Edits to a minibinder against flagellar protein FliT

The target is the flagellar protein FliT from Paenibacillus.

Target sequence: MDDNIEYLISKLEDAASQMIGRLQMVSYEELVSYVDERQDIINQLEMKLNVNPPDDRQRARISAIIDSDSAVRRKIELFKNEAADWLQQKERKKVQRNAYESVYQQPDSILLDQKK

Starting binder sequence: MKKAKKIKEEFEKFIVESFELLTKAINLLKESGDEELISAVEKLIKIFKLFSKVNKFEFILGLFIIPEEKEEENEKK

In silico complex, binder last:
């Protein structure tokens, strides 16, 4: 009863609530900080729960915290998709540049006035 | 039950897609040496690690929130 399990769950609940409330505007670095800071709390909670298994209410609270991670995972996928879009655009610009350089890699007189 | 299976499938899909993106970025880097591509590779690796840490949380604590037949099976012996 007097262990830190309630405290640790409350810390995870508070952190999750704050992150979810601002998730739309969060930067990659802020999300990394959230995940890293949470990891220590999770490790401590794991150690406590191995000794004192959770009751039904604690299970429900932990389950809700885990469920909130679905939105966090979706945000991480958005970062991945942004990188994917950037790489796709970079690939397209490379193709355009190569076509342009193919025309302009010849001597200047050829580029200015190609008789053939 | 099905939640754990969904999380594993989601993780596996993310890994495959991230590997494909890294391969594309590395191939582009080999052709150009663009410093922005180096930064993109580093960021993709960090994004993959971040996703893995989030899924590790589910695996660690998910074991404690599944109150299923494990206890009922023990009663049956």
């Amino acid at each position: 009863m007097d262990d830190n399990i309630e405290y640790l769950i409350s810390k995870l609940e508070d952190a999750a609530s704050q992150m979810i409330g601002r998730l739309q505007m969060v930067s990659y670095e802020e999300l990394v900080s959230y995940v890293d800071e949470r990891q220590d709390i999770i490790n401590q909670l794991e150690m406590k729960l191995n000794v004192n298994p959770p009751d039904d209410r604690q299970r429900a609270r932990i389950s809700a915290i885990i469920d909130s991670d679905s939105a966090v995972r979706r945000k991480i996928e958005l970062f991945k998709n942004e990188a994917a879009d950037w790489l796709q655009q970079k690939e397209r610009k490379k193709v355009q540049r190569n076509a342009y350089e193919s025309v302009y890699q010849q001597p200047d007189s050829i580029l200015l006035d190609q008789k053939k | 039950m099905k939640k754990a299976k969904k999380i594993k499938e989601e993780f596996e899909k993310f890994i495959v897609e991230s590997f494909e993106l890294l391969t594309k970025a590395i191939n582009l880097l080999k052709e150009s040496g663009d410093e922005e591509l180096i930064s993109a590779v580093e960021k993709l690796i960090k994004i993959f690690k971040l996703f893995s840490k989030v899924n590790k949380f589910e695996f660690i604590l998910g074991l404690f929130i599944i109150p299923e037949e494990k206890e009922e099976e023990n009663e049956k012996k």

All structures and effects on binding described here are computed, and none has been measured.

Trial 1 makes the binder edits Lys46→Met, Leu50→Val and Phe64→Leu, and predicted affinity is lower than for the starting design. Met46 adds contact with target Val32 but loses a backbone hydrogen bond to target Tyr28. Val50 no longer reaches target Tyr28, Leu31 or Val35, and Leu64 gives up target Asn50 and Pro54. The effects cannot be separated, and the edits are discarded.

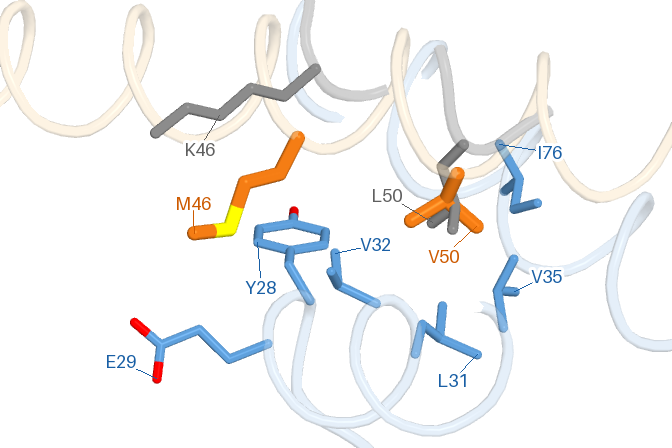
Leu50→Val and Lys46→Met near target Tyr28, Val32 and Ile76, with old side chains in gray, new ones in orange and target residues in blue. In every panel, a dashed line is a polar contact in that particular model; the text follows the consensus of the predictions, so the two can differ.

Trial 2 pairs Glu10→Lys with Phe14→Met and is predicted to destabilize the complex. Glu10 forms a salt bridge with target Arg73, whereas lysine puts a like charge beside it. Phe14 rests on target Ile76, Glu77 and Lys80, while methionine only grazes the last two. Repulsion and poorer packing may both contribute, and neither edit is kept.

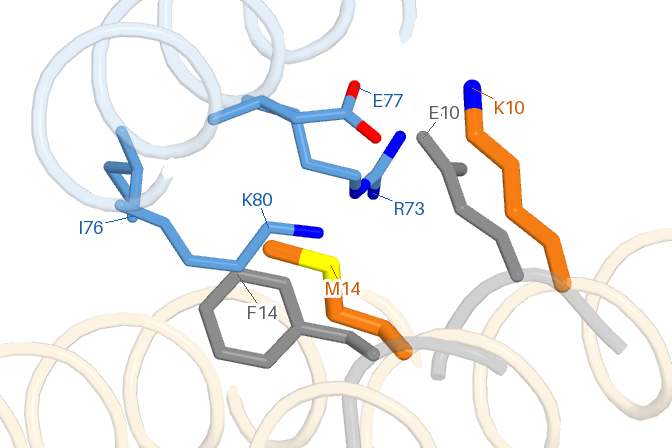
Phe14→Met and Glu10→Lys with target Arg73, Ile76, Glu77 and Lys80.

With Glu17→Asp, Leu21→Ala and Lys53→Met in trial 3, predicted affinity is much lower. Binder positions 17 and 53 lose their salt bridges to target Lys80 and Asp36, respectively, and the small alanine loses leucine's packing against target Lys80, Ala84 and Leu87. Salt bridges to target Glu91 and Lys94 also disappear, suggesting a looser hold along the binder's first helix. The starting design stays.

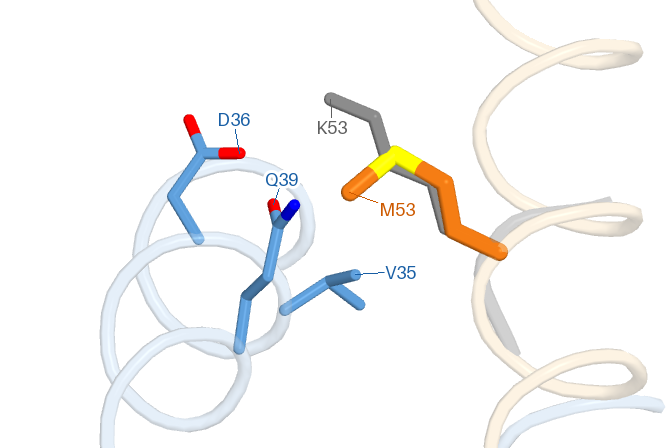
Lys53→Met beside target Val35, Asp36 and Gln39.

Trial 4 introduces Ile7→Leu and Phe57→Asp, which together are predicted to stabilize the complex. Leu7 settles against target Arg73, which isoleucine hardly reaches. Phe57 lies against target Arg38, Ile42, Ile65, Ile66 and Asp69; aspartate covers less surface but forms a salt bridge with Arg38 and a hydrogen bond with target Gln39. A polar group plausibly suits these two partners, although neither edit is tested alone. Both enter the best design so far.

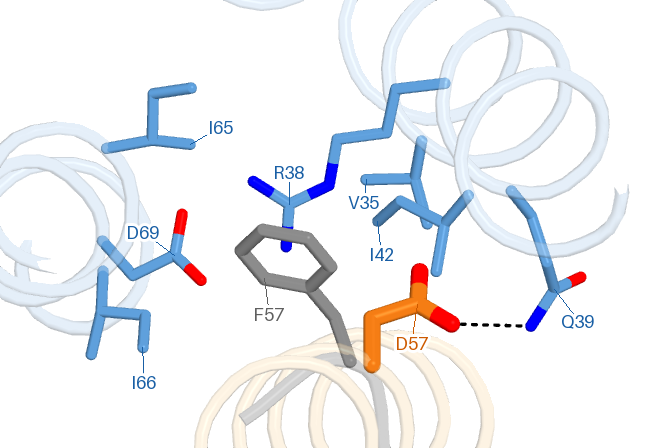
Phe57→Asp among target Arg38, Gln39, Ile42 and Asp69.

Predicted affinity is higher after Phe51→Tyr and Glu58→Gln in trial 5. Tyr51 keeps the aromatic packing on target Arg73 and Ile76. Glu58 pairs with Arg73 but also lies near the negative charge of target Asp69. Neutral glutamine hydrogen bonds to Arg73 and still touches target Ile66, so relief of repulsion may be part of the joint gain. Both edits are carried forward.

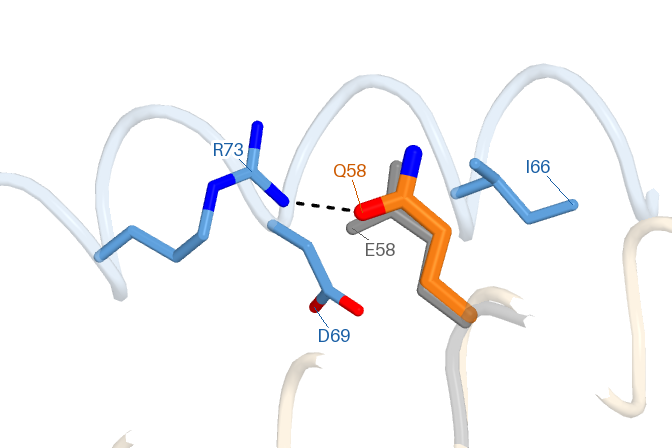
Glu58→Gln with target Ile66, Asp69 and Arg73.

Trial 6 combines Lys43→Tyr, Ile60→Arg and Ile65→Val, and is predicted to stabilize the complex. Lys43 has no stable partner, whereas tyrosine packs against target Tyr28 and Ala83. Arg60 adds a salt bridge to the existing contact with target Glu46, plus hydrogen bonds to target Gln39 and Asn43. Val65 keeps target Ile62 and Ser63 but loses Arg59 and Ile66. The new interactions presumably outweigh the losses, and all three edits join the best design so far.

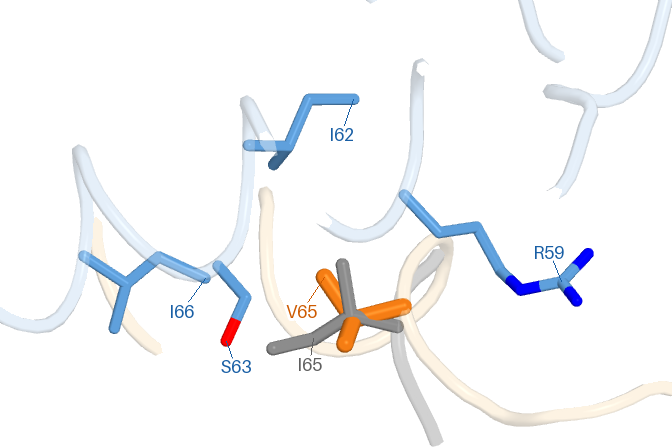
Ile65→Val near target Arg59, Ile62, Ser63 and Ile66.

In trial 7, Glu17→Asp and Ser39→Asp leave predicted affinity about the same. Here the shorter Asp17 preserves the salt bridge to target Lys80, and binder position 39 has no lasting target contact with either side chain. The edits are not retained.

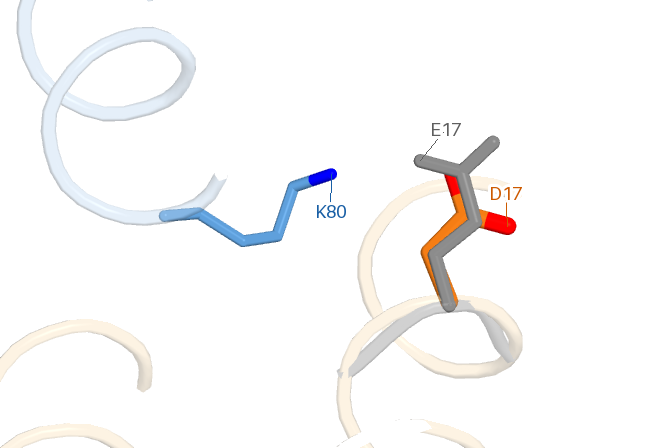
Glu17→Asp beside target Lys80.

Trial 8 tests Leu37→Val and Ile47→Leu, and predicted affinity is lower. Val37 still touches target Trp86, while Leu47 keeps target Phe79 and Lys80 and adds Tyr28 and Ile76. These contacts do not explain the decline, and the pair is dropped.

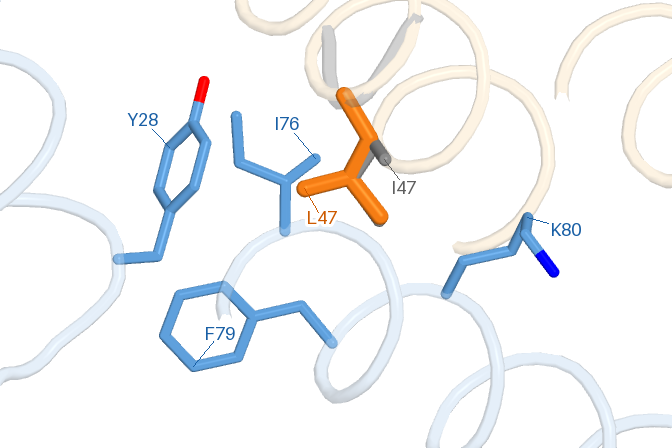
Ile47→Leu among target Tyr28, Ile76, Phe79 and Lys80.

The edits of trial 9, Asn55→Ser, Gly62→Leu and Leu63→Pro, have little effect on predicted affinity. Leu62 gains packing against target Ile66, but binder position 55 still only brushes target Arg73, and position 63 remains without a steady partner. The best design so far is unchanged.

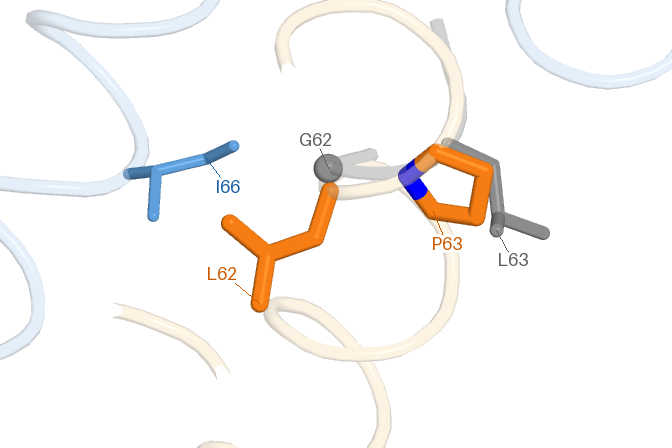
Gly62→Leu and Leu63→Pro with target Ile66.

Trial 10 makes Ser39→Asp and Phe64→His, and predicted affinity holds roughly level. Asp39 again finds no partner. Of the target residues under Phe64, namely Glu46, Leu49, Asn50 and Pro54, histidine keeps only Leu49, suggesting that full coverage of this patch is dispensable. Neither edit is adopted.

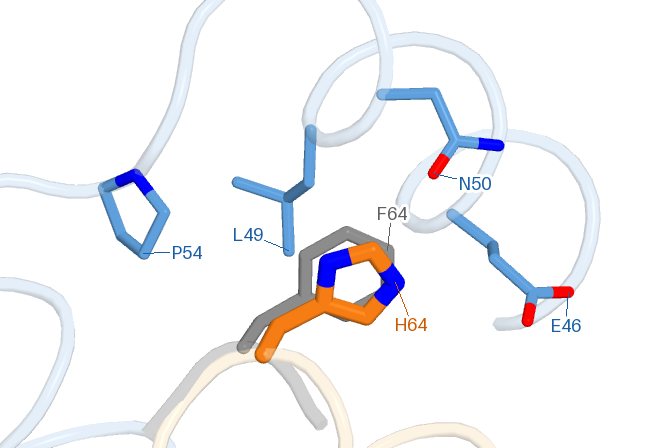
Phe64→His near target Glu46, Leu49, Asn50 and Pro54.

In trial 11, Ala40→Leu and Leu50→Tyr are predicted neither to stabilize nor to destabilize the complex appreciably. Leu40 extends from target Trp86 to Ala83 and Leu87. Tyr50 gains a hydrogen bond to target Asp36 but gives up leucine's contacts with target Tyr28, Leu31 and Ile76. Gains and losses may cancel, and the edits are set aside.

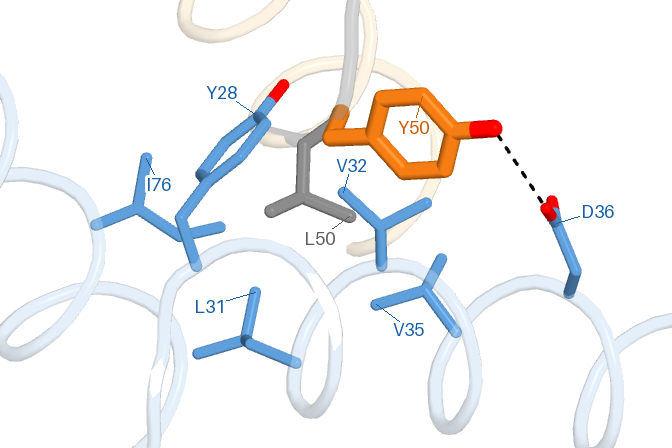
Leu50→Tyr among target Tyr28, Leu31, Val32, Val35, Asp36 and Ile76.

Trial 12 brings together Leu21→Val, Ala40→Ile and Arg60→Val, and predicted affinity is lower. Val21 keeps target Ala84 but loses Lys80 and Leu87, while Ile40 touches target Trp86 as alanine does. Val60 stays against target Glu46 but cannot make arginine's salt bridge or hydrogen bonds. The losses at binder positions 21 and 60 are both plausible causes, and no edit is kept.

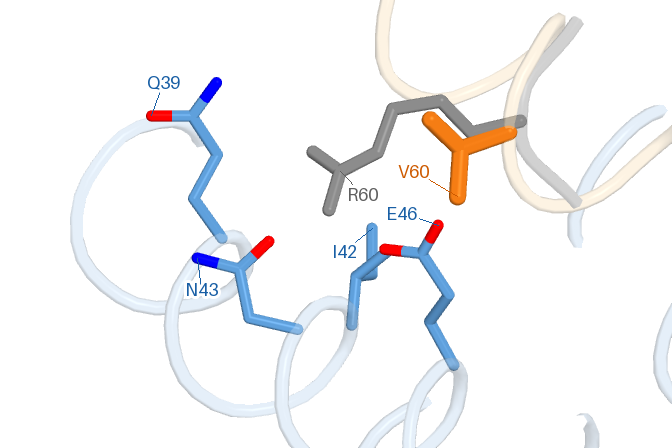
Arg60→Val with target Gln39, Ile42, Asn43 and Glu46.

With Glu17→Asp, Ile47→Leu and Phe64→His in trial 13, predicted affinity is essentially unchanged. Asp17 holds the salt bridge to target Lys80, Leu47 again adds target Tyr28 and Ile76, and His64 loses only target Pro54. The tolerance of Leu47 here points to Leu37→Val as the likelier liability in trial 8, without isolating it. The best design so far stands.

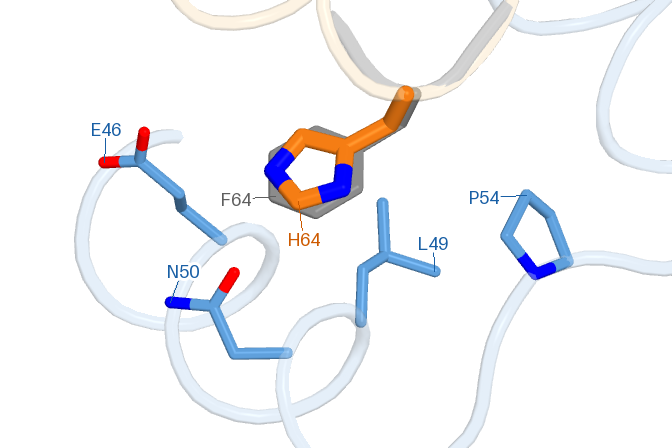
Phe64→His alongside target Glu46, Leu49, Asn50 and Pro54.

Trial 14, Leu37→Met with Leu50→Met, is predicted to destabilize the complex strongly. Met37 reaches beyond target Trp86 to Leu87 and Lys90, and Met50 keeps all of leucine's partners, so the local contacts do not account for the drop. Elsewhere, binder Asp34 and Asp57 lose their salt bridges to target Lys90 and Arg38, respectively. Those losses, or the cost of ordering two flexible side chains, may matter. Both edits are rejected.

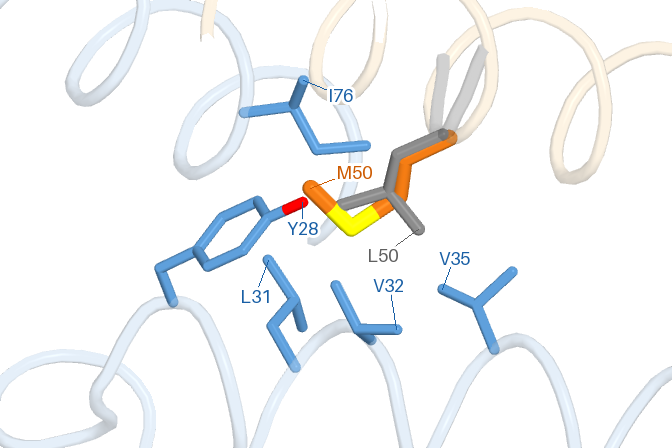
Leu50→Met among target Tyr28, Leu31, Val32, Val35 and Ile76.

Predicted affinity stays about the same after Asp57→Gln and Leu61→Phe in trial 15. Gln57 replaces the salt bridge to target Arg38 with a hydrogen bond, and also bonds to target Gln39 and the backbone of Val35. Phe61 adds target Leu12 and Leu45 to leucine's contacts with target Ile42, Ile62 and Ile66. Hydrogen bonding may suffice at binder position 57, unless the larger ring masks a loss. The edits are not carried forward.

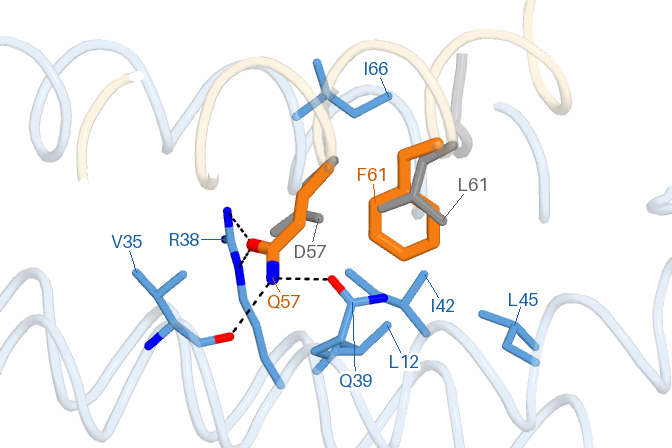
Asp57→Gln and Leu61→Phe with target Leu12, Arg38, Gln39, Ile42 and Leu45.

Trial 16 introduces Leu44→Met and Val54→Tyr, and predicted affinity is far lower. Met44 makes firmer contact with target Ala83 and Leu87. Tyr54 keeps target Val35 and Asp69 and also reaches Arg38, Val72, Arg73 and Ile76. However, binder Leu7, Phe14 and Asp57 lose packing on target Arg73, Ile76 and Arg38, respectively, which suggests that the bulky ring displaces existing interactions. The pair is discarded.

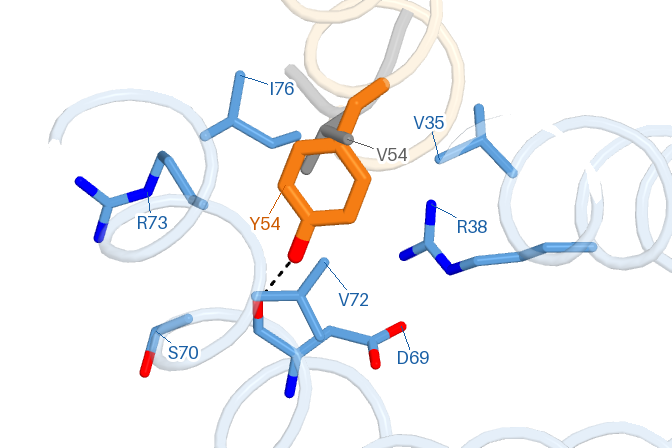
Val54→Tyr among target Val35, Arg38, Asp69, Val72, Arg73 and Ile76.

The best design overall comes from trial 6 and carries Ile7→Leu, Lys43→Tyr, Phe51→Tyr, Phe57→Asp, Glu58→Gln, Ile60→Arg and Ile65→Val. Its predicted affinity is much higher than that of the starting design, and its interface is modelled with confidence.

Final binder sequence: MKKAKKLKEEFEKFIVESFELLTKAINLLKESGDEELISAVEYLIKIFKLYSKVNKDQFRLGLFVIPEEKEEENEKK

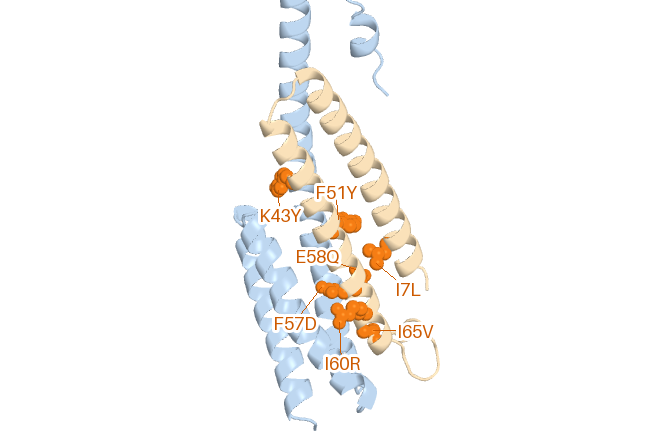
The whole final complex, with the target in pale blue, the binder in pale orange and side chains that differ from the start as orange spheres.

Against FliT, the predictions favor hydrophobic packing along two binder helices, bordered by matched polar groups, although every preference is inferred from combined edits. On the first helix, they favor aromatic Phe14 over target Ile76 and Lys80, and the reach of Leu21 toward target Ala84 and Leu87. On the second, they favor Leu37 on target Trp86, Tyr43 on target Tyr28, Leu50 in the hydrophobic patch around target Val32, an aromatic residue at 51 and compact Val54. Either leucine or phenylalanine appears to suit binder position 61.

The favored polar residues are aspartate or glutamine at binder position 57 facing target Arg38 and Gln39, neutral glutamine at 58 near target Asp69 and Arg73, and arginine at 60 facing target Glu46. Binder positions 39, 55 and 62 to 64 seem more tolerant. The predictions disfavor combinations that place a like charge by target Arg73, shrink binder Phe14, Leu21 or Arg60, replace Leu37 or Leu50 with valine or methionine, or put a large ring at 54, even when the new side chain touches more of the target.